The starting design was an antibody Fv modelled against a bacterial condensation domain-containing protein, where it straddled a helix and the neighbouring strands.

Target: MAQAIVRGQGTALPAITVADRGEPLPLSFAQQRLWFLAQMEGGSEAYHIPVGLRLKGELDEEALRRALDRIVARHEALRTRFEVQEGQAVQLIVPADVGLTLEWVDLSTEEASEHQLGLQAEAEARAAFDLEQGPLIRGRLVKLGEQEHVLLITMHHIVSDGWSQ

Starting design: VH: EVQLVESGGGLVQPGGSLRLSCAASGYTFSKFTIHWVRQAPGKGLEWVARVLAEDGVTSYNQKFKGRFTLSVDNSKNTAYLQMNSLRAEDTAVYYCARGTPEWWGQGTLVTVSS VL: DIQMTQSPSSLSASVGDRVTITCRSSQSIDDIFLLNTLHWYQQKPGKAPKLLIYTTDKLQSGVPSRFSGSGSGTDFTLTISSLQPEDFATYFCSQGNYMSTTFGQGTKVEIK

Computed backbone of the complex, before any changes:
Amino acid sequence: MAQAIVRGQGTALPAITVADRGEPLPLSFAQQRLWFLAQMEGGSEAYHIPVGLRLKGELDEEALRRALDRIVARHEALRTRFEVQEGQAVQLIVPADVGLTLEWVDLSTEEASEHQLGLQAEAEARAAFDLEQGPLIRGRLVKLGEQEHVLLITMHHIVSDGWSQ
Amino acid sequence: EVQLVESGGGLVQPGGSLRLSCAASGYTFSKFTIHWVRQAPGKGLEWVARVLAEDGVTSYNQKFKGRFTLSVDNSKNTAYLQMNSLRAEDTAVYYCARGTPEWWGQGTLVTVSS
Amino acid sequence: DIQMTQSPSSLSASVGDRVTITCRSSQSIDDIFLLNTLHWYQQKPGKAPKLLIYTTDKLQSGVPSRFSGSGSGTDFTLTISSLQPEDFATYFCSQGNYMSTTFGQGTKVEIK
């Protein structure tokens, strides 16, 4: 997952389309456990999967954003939210075109930019997820210089259990 | 200019307690992590803990969790290391350090001896 | 926890020598999780450590260009291209992220 993005060519959005609300789906046993824990702990970062990628060279930011949005469009687990219906937790797949939220941060003029990057990574990894609202994956693009960026991606562990990794 | 000044070291008996202070100046305290790193005589460096003043979130070397508590006082730009249930093997110079860490204080000696 | 092992534990060298110190981690530092980074420090007797190299190969401000760092994965190297009298010291590697930091055991560089 982590290394494919640098070379992306612009492509059309995926042809796959789902209903705006999506049909409710049952949770796997592993998802039910994580859902239960999230209700008790209020979105504990222990269940977050943070990833950081250093990107060397000139960055085409628009191509990167399109690639990330396409990944979300192609993978239903990344665009899932949860709710309680008739006393049961269910999952709902949101529309394919919702994209990936990507915050921009420019550290290129900061003193001790590597330390500040570490603080950005910590904040990104720890920020809570709301499993009822979504999204369950988010990113932050950090600029360190004209030829150096870092892509931070965090997702909730419940995504990987639904993704059949 | 960035300065970090440790204080509070000294001689203490086994089972005792001691609180170290790290007074910081010359930078925006909330934007950086403060680490505590110790070095026993003739030995290498050992990371103890760190804290970010902005959110107060700490991380500890598991070896010290439960005995050592790190905190900050933002009104004084100061970090504190509370050390309880001290043992002879806790004898070391204790450094505070900022960031990577790229800035280090001069250290304060803690001696745990009967 | 990632363990850091330095080689050699000590070495003797003369002024002008090329010195190489290695640091091996128990897990890959290039692991895409948690954004781990590797650094090199110099420490002289009675003094606090001084950062030399951060993020594998970036030279800290004020550090002479004879110091360089390299490596990836589990194997990292600090090189002093031409040893100077002020370089006789103990050198440490470290790795860490926002959750934890680990130091190598140190390499003492002494006068031959």
């Amino acid at each position: 997952m982590a290394q494919a993005i640098v070379r992306g060519q612009g492509t059309a959005l995926p042809a796959i389309t789902v209903a705006d609300r999506g049909e409710p789906l049952p949770l796997s046993f592993a998802q039910q456990r994580l859902w239960f824990l999230a209700q008790m702990e209020g979105g504990s970062e222990a269940y977050h999967i943070p990833v950081g990628l250093r990107l060397k060279g000139e960055l085409d930011e628009e191509a990167l954003r399109r690639a990330l949005d396409r990944i979300v469009a192609r993978h239903e687990a990344l665009r899932t939210r949860f709710e309680v219906q008739e006393g049961q937790a269910v999952q709902l797949i949101v529309p394919a075109d919702v994209g990936l939220t990507l915050e921009w941060v420019d550290l290129s003029t900061e003193e001790a930019s590597e330390h500040q990057l570490g603080l950005q990574a910590e904040a990104e990894a720890r920020a809570a997820f709301d499993l009822e609202q979504g999204p369950l994956i988010r990113g932050r693009l950090v600029k360190l210089g004209e030829q150096e960026h870092v892509l931070l991606i965090t997702m909730h562990h419940i995504v990987s259990d639904g993704w059949s990794q | 200019e960035v300065q970090l000044v440790e204080s509070g070291g000294g001689l203490v008996q086994p089972g005792g307690s001691l609180r170290l202070s790290c007074a910081a100046s010359g930078y925006t305290f909330s934007k950086f992590t403060i680490h505590w790193v110790r070095q026993a005589p003739g030995k290498g460096l050992e990371w103890v803990a760190r804290v970010l003043a902005e959110d107060g979130v700490t991380s500890y070397n598991q070896k010290f969790k439960g005995r050592f508590t790190l905190s900050v006082d933002n009104s004084k730009n100061t970090a504190y290391l509370q050390m309880n249930s001290l043992r002879a093997e806790d004898t070391a110079v204790y450094y505070c350090a900022r960031g990577t860490p790229e800035w280090w204080g001069q250290g304060t000696l803690v001696t745990v001896s009967s | 926890d990632i363990q850091m092992t330095q080689s050699p534990s000590s070495l003797s060298a003369s002024v002008g020598d090329r010195v190489t110190i290695t640091c091996r981690s128990s897990q890959s530092i290039d692991d895409i999780f948690l954004l781990n980074t590797l650094h090199w420090y110099q420490q002289k007797p009675g003094k606090a450590p001084k950062l030399l190299i951060y993020t594998t190969d970036k030279l800290q401000s004020g550090v002479p260009s004879r110091f360089s760092g390299s490596g990836s994965g589990t194997d990292f190297t600090l090189t002093i291209s031409s040893l100077q009298p002020e370089d006789f010291a103990t050198y440490f590697c470290s790795q860490g992220n926002y959750m934890s930091t680990t130091f190598g055991q140190g390499t003492k560089v002494e006068i031959k």

Binder residues are marked HC (heavy chain) or LC (light chain), and unmarked residues belong to the target. Numbering is sequential along each chain. All structures and binding outcomes here were computed, and none was measured.

The HC followed the helix. The backbones of HC Lys31 and HC Thr33 hydrogen-bonded to Gln116 and His115, respectively, and HC Arg50 formed a salt bridge with Glu122. LC Ile32, LC Phe33 and LC Leu35 covered a hydrophobic strand surface around Val51 and Gly52, while LC Lys58 paired with Glu114 and Glu148.

## Variant 1

HC Gly99 to Asp changed a CDR-H3 residue that grazed His115. The swap was predicted to destabilize the complex severely, and the starting design remained the running best. No reliable pose emerged, but there may have been little room for a charged side chain.

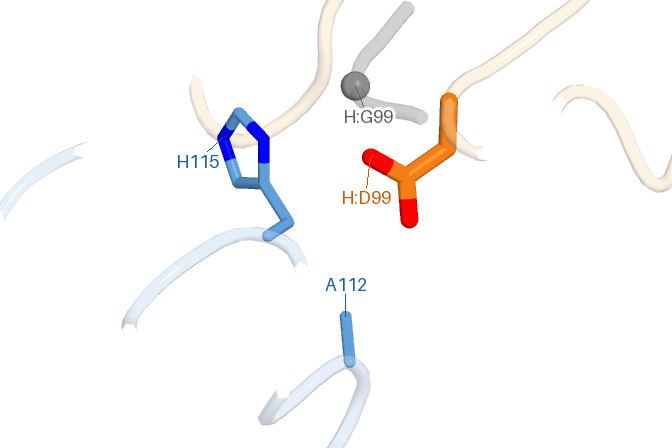
HC Gly99 to Asp near Ala112 and His115, with the old residue gray, the new one orange and target residues blue. The close-ups each come from a single predicted structure, whose polar contacts are dashed; the text goes by what most predictions agree on, which may be fewer bonds.

## Variant 2

LC Tyr98 to Leu replaced a CDR-L3 ring lying against Glu122 and Ala125. Computed binding went down. The variant could not be placed with confidence, though a branched side chain may cover this helix face less well than a flat ring.

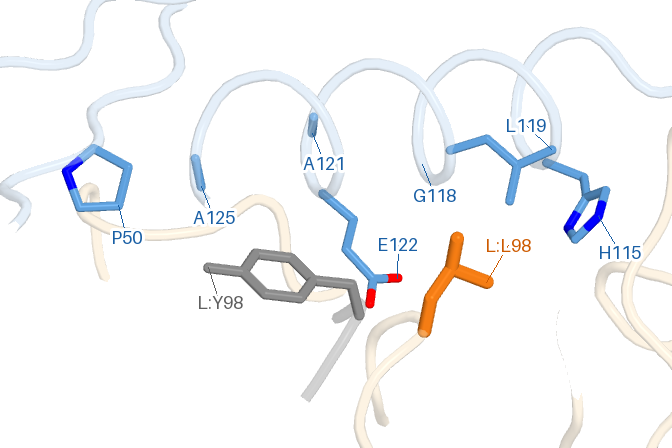
LC Tyr98 to Leu, with Ala121, Glu122 and Ala125.

## Variant 3

HC Val57 to Tyr was paired with LC Thr55 to Val. The old valine rested on Arg126, and the threonine hydrogen-bonded to Glu114. The pair was predicted to be advantageous and became the running best.

HC Tyr57 kept the Arg126 contact and reached Glu45 with a hydrogen bond, while LC Val55 touched Glu114 without one. HC Asp55 also gained a salt bridge to Arg126, and LC Tyr98 met Ala121. The longer reach of HC Tyr57 plausibly helped, but neither swap was tested alone.

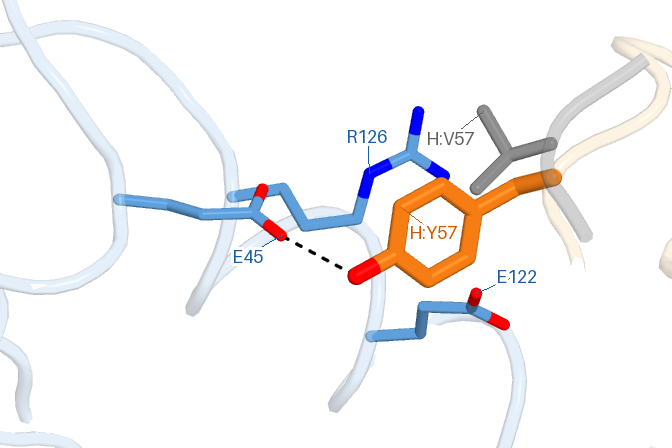
HC Val57 to Tyr, with Glu45, Glu122 and Arg126.

## Variant 4

HC Phe32 to Asn removed a CDR-H1 ring that contacted Ala112 and His115. Computed binding was essentially unchanged, and the swap was not kept. The asparagine hydrogen-bonded to His115, perhaps offsetting the loss of the HC Lys31 bond to Gln116 and the HC Leu52 contact with Leu119.

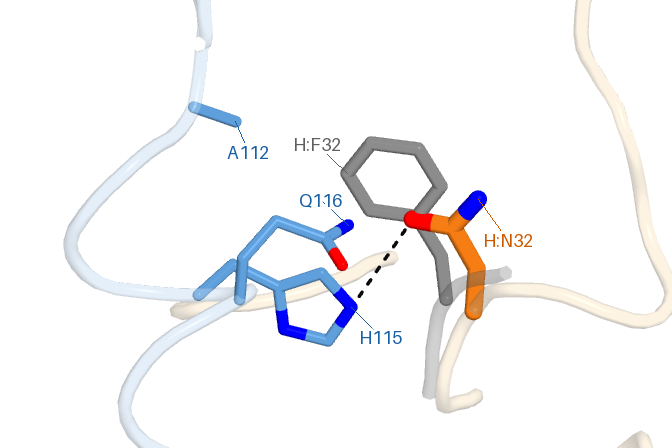
HC Phe32 to Asn, with Ala112, His115 and Gln116.

## Variant 5

HC Leu52 to Val shortened a CDR-H2 side chain resting on Leu119. This was predicted to stabilize the complex and was carried forward. Valine still reached Leu119, and LC Leu35 gained a contact with Leu152, so the smaller residue may have let the Fv settle more favorably.

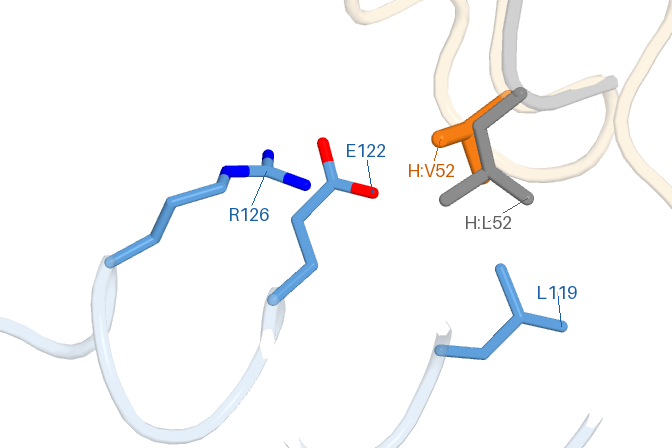
HC Leu52 to Val, with Leu119, Glu122 and Arg126.

## Variant 6

HC Tyr57 to Asp came with LC Leu35 to Gly. The tyrosine had engaged Glu45 and Arg126, and the leucine had nestled among Gly52, Leu117, Val150 and Leu152. Computed binding fell sharply, and no dependable pose was obtained. Either an acid near Glu45 or an uncovered hydrophobic patch could have contributed.

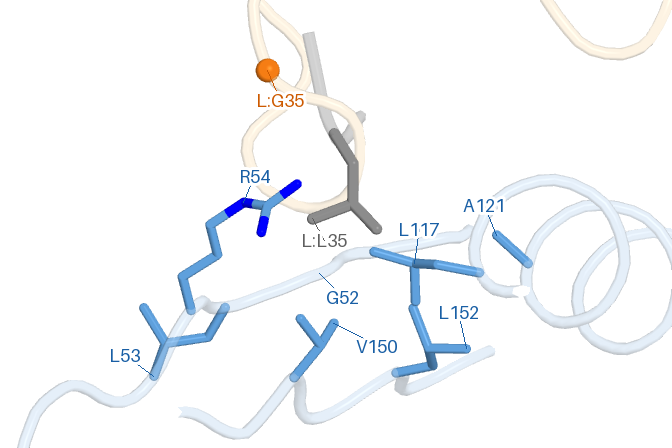
LC Leu35 to Gly, with Gly52, Leu117, Val150 and Leu152.

## Variant 7

HC Gly99 to Asp, at the edge of His115, was now made in the updated running best. It was predicted to be highly damaging. The aspartate and the HC Lys31 backbone both hydrogen-bonded to His115, but HC Thr33 lost its backbone bond to that residue and LC Tyr98 left Ala121. The new bonds apparently did not repay disturbing the original arrangement.

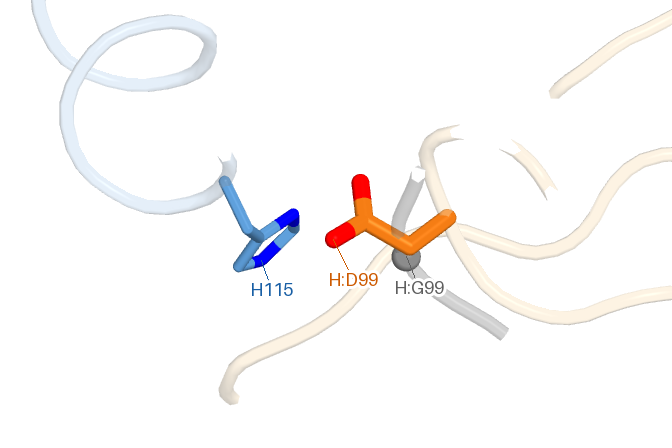
HC Gly99 to Asp beside His115.

## Variant 8

HC Gly99 to Leu and LC Tyr98 to Trp enlarged two residues, the first bordering His115 and the second covering Ala121, Glu122 and Ala125. Together they were predicted to destabilize the complex greatly.

The leucine found no lasting contact, while the tryptophan exchanged Ala125 for Pro50. The HC Lys31 backbone bond moved from Gln116 to His115, HC Thr33 lost its bond, and HC Phe32 left Ala112. The resemblance to variant 7 suggested crowding at HC position 99, although the tryptophan may have added to the cost.

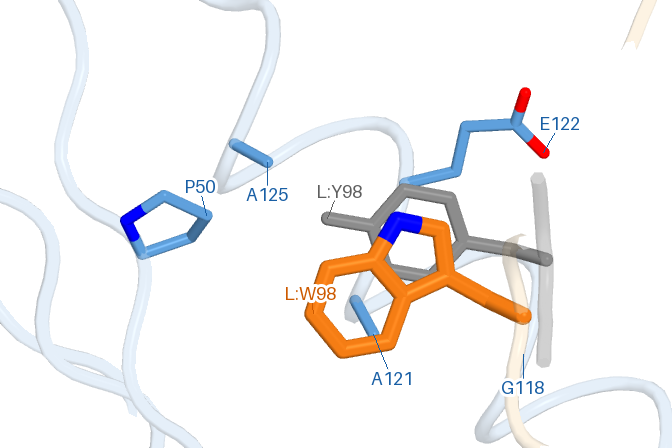
LC Tyr98 to Trp, with Pro50, Ala121, Glu122 and Ala125.

## Variant 9

HC Tyr57 to Leu and LC Tyr98 to Phe replaced one tyrosine on Glu45 and Arg126 and another on Ala121, Glu122 and Ala125. Computed binding declined. The leucine touched Glu122 and Arg126 but could not hydrogen-bond to Glu45, and the phenylalanine retained only Glu122. The HC Asp55 salt bridge and the LC Leu35 contact with Leu152 also disappeared, so the penalty may have been spread over several sites.

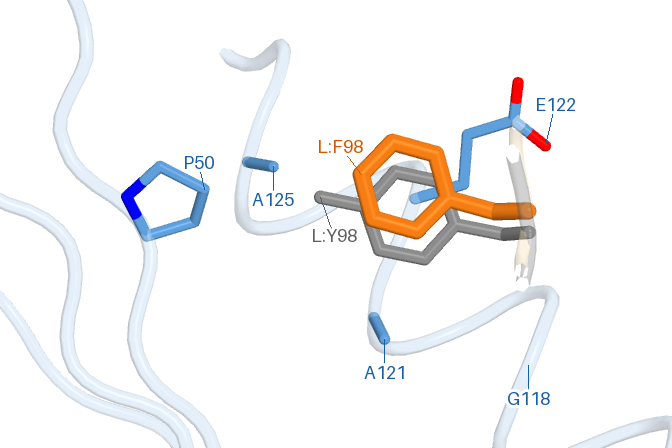
LC Tyr98 to Phe, with Ala121, Glu122 and Ala125.

## Variant 10

LC Ile32 to Leu accompanied LC Lys58 to Gln. The isoleucine had touched Leu53 and bonded backbone to backbone with Gly52, and the lysine had paired with Glu148. The combination was predicted to be damaging. Leucine preserved the backbone bond but shifted onto Val51, while glutamine had no stable partner. Losing the salt bridge was a plausible cause, though not an isolated one.

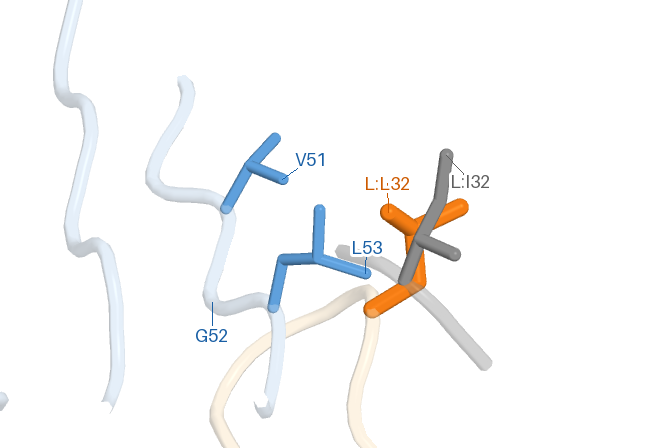
LC Ile32 to Leu, with Val51, Gly52 and Leu53.

## Variant 11

HC Val52 to Gly and LC Ile32 to Val trimmed side chains touching Leu119 and Leu53, respectively. The pair was predicted to be tolerated, without gain, and was not adopted. Both contacts vanished and HC Asp55 approached the like-charged Glu122, although the backbone bond to Gly52 survived. The contacts did not explain why this cost so little.

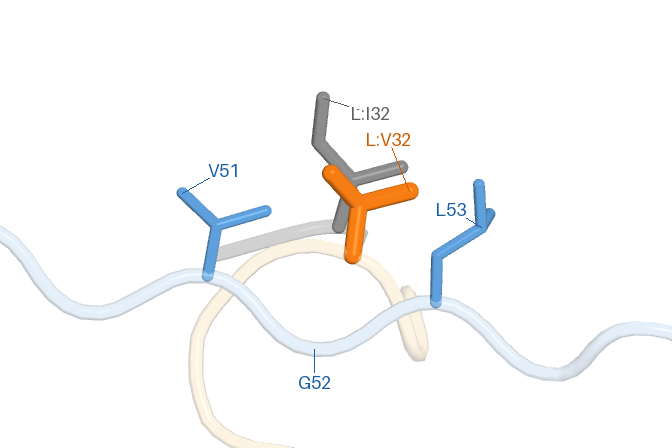
LC Ile32 to Val, with Val51, Gly52 and Leu53.

## Variant 12

HC Gly99 to Leu, next to His115, was combined with LC Leu34 to Asn, at a CDR-L1 position resting on Pro50. Computed binding dropped steeply, and the binder's placement was uncertain. Bulk near His115 was again a likely factor, possibly compounded by a polar group facing the proline.

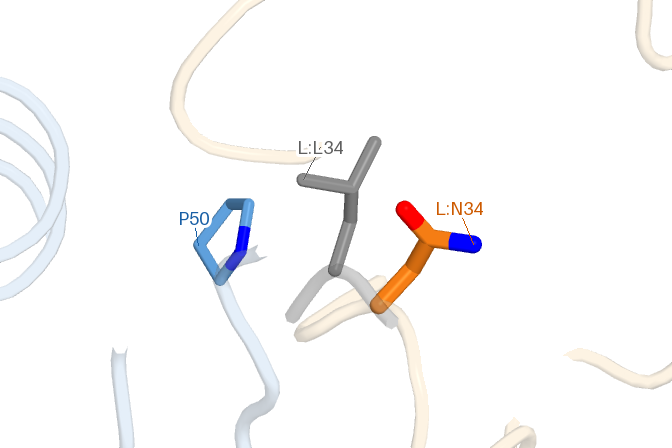
LC Leu34 to Asn beside Pro50.

## Variant 13

HC Thr100 to Ile was made with LC Tyr54 to Ser. The CDR-H3 threonine had only brushed His115, and the framework tyrosine had leaned on Glu114. Computed binding held roughly level, so the running best stood. Isoleucine packed against Glu114 and His115 while serine lost touch with the target, suggesting that a gain and a loss cancelled.

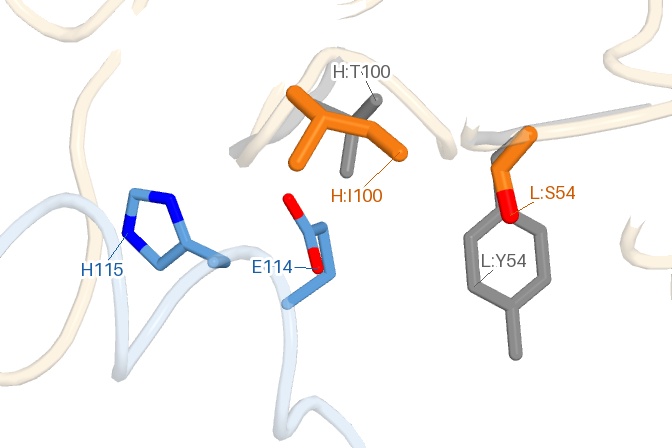
HC Thr100 to Ile and LC Tyr54 to Ser, with Glu114 and His115.

## Variant 14

LC Leu35 to Gly was joined by LC Thr101 to Ala. The leucine had contacted Gly52, Leu117, Val150 and Leu152, whereas the threonine had no consistent target contact. The variant was predicted to destabilize the complex. Neither new residue engaged the target, although LC Phe33 picked up Pro50. Removing the leucine's hydrophobic bulk seemed the likelier cause.

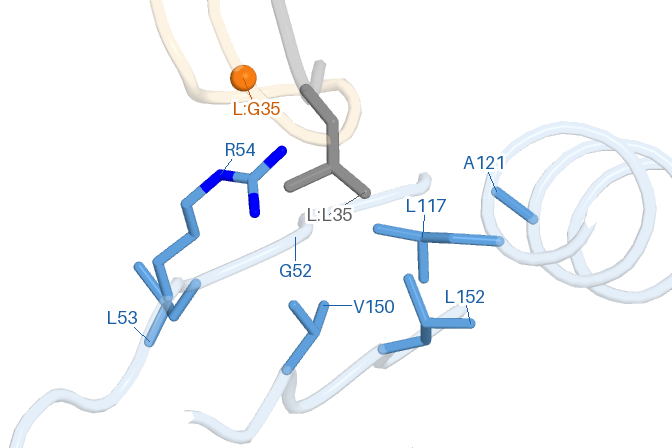
LC Leu35 to Gly, facing Gly52, Leu117, Val150 and Leu152.

## Variant 15

HC Thr100 to Ile was paired with LC Asn36 to Leu. The threonine had skimmed His115, and the asparagine had made no persistent target contact. These swaps were predicted to be advantageous and entered the running best.

Isoleucine again lay against Glu114 and His115, while LC Leu36 stayed off the target. HC Tyr57 gained Glu122 and LC Tyr98 gained Gly118, but LC Leu35 lost Leu117, Val150 and Leu152. Fuller coverage of the helix, this time with LC Tyr54 intact, may have outweighed those losses. An indirect effect of LC Leu36 on its loop was also possible.

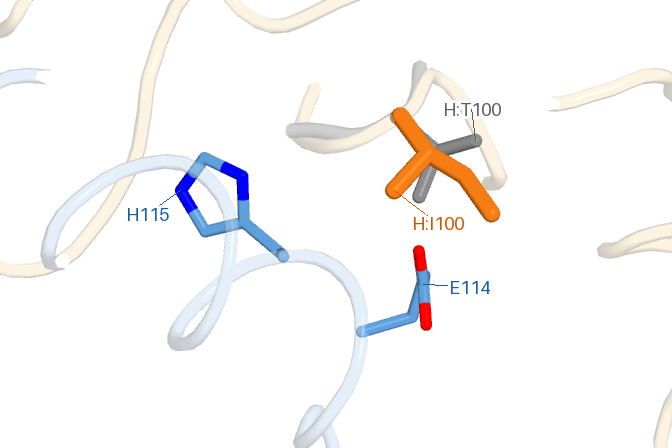
HC Thr100 to Ile, with Glu114 and His115.

## Variant 16

HC Val52 to Ile and LC Val55 to Trp enlarged residues touching Leu119 and Glu114, respectively. Computed binding went down by a wide margin. Isoleucine added a Glu122 contact, tryptophan hydrogen-bonded to Glu114 and reached Leu117 and Leu144, and the LC Leu36 backbone bonded to Arg54. These gains did not account for the outcome, though the extra bulk may have strained the fit.

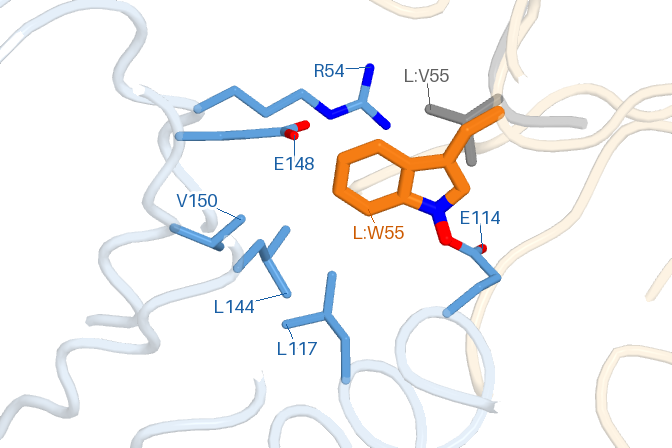
LC Val55 to Trp, with Arg54, Glu114, Leu117 and Leu144.

## The resulting design

Variant 15 was the overall best, with computed binding far above that of the start and a moderately confident interface. It carried HC Leu52 to Val, HC Val57 to Tyr, HC Thr100 to Ile, LC Asn36 to Leu and LC Thr55 to Val.

Final design: VH: EVQLVESGGGLVQPGGSLRLSCAASGYTFSKFTIHWVRQAPGKGLEWVARVVAEDGYTSYNQKFKGRFTLSVDNSKNTAYLQMNSLRAEDTAVYYCARGIPEWWGQGTLVTVSS VL: DIQMTQSPSSLSASVGDRVTITCRSSQSIDDIFLLLTLHWYQQKPGKAPKLLIYVTDKLQSGVPSRFSGSGSGTDFTLTISSLQPEDFATYFCSQGNYMSTTFGQGTKVEIK

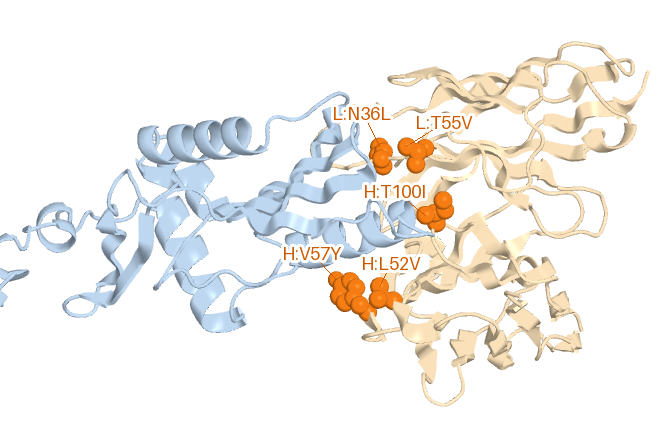
The final complex, with the target pale blue, the binder pale orange and side chains that differ from the start as orange spheres.

Along the helix, the predictions favored glycine at HC 99, with the backbone bonds from HC Lys31 and HC Thr33 to Gln116 and His115 undisturbed. They also favored tyrosines at HC 57 and LC 98 and modest aliphatic side chains at HC 52, HC 100 and LC 55, although much of this evidence came from paired swaps. On the strands, the preferred design kept hydrophobic residues at LC 32 to 35 and a backbone bond to Gly52. HC Arg50, HC Asp55 and LC Lys58 supplied opposite charges for Glu122, Arg126 and Glu148.

The predictions argued most clearly against adding a side chain such as Asp or Leu at HC 99. They also disfavored variants that replaced either tyrosine, stripped LC Leu35, neutralized LC Lys58, or enlarged HC 52 and LC 55 together, even when new contacts formed.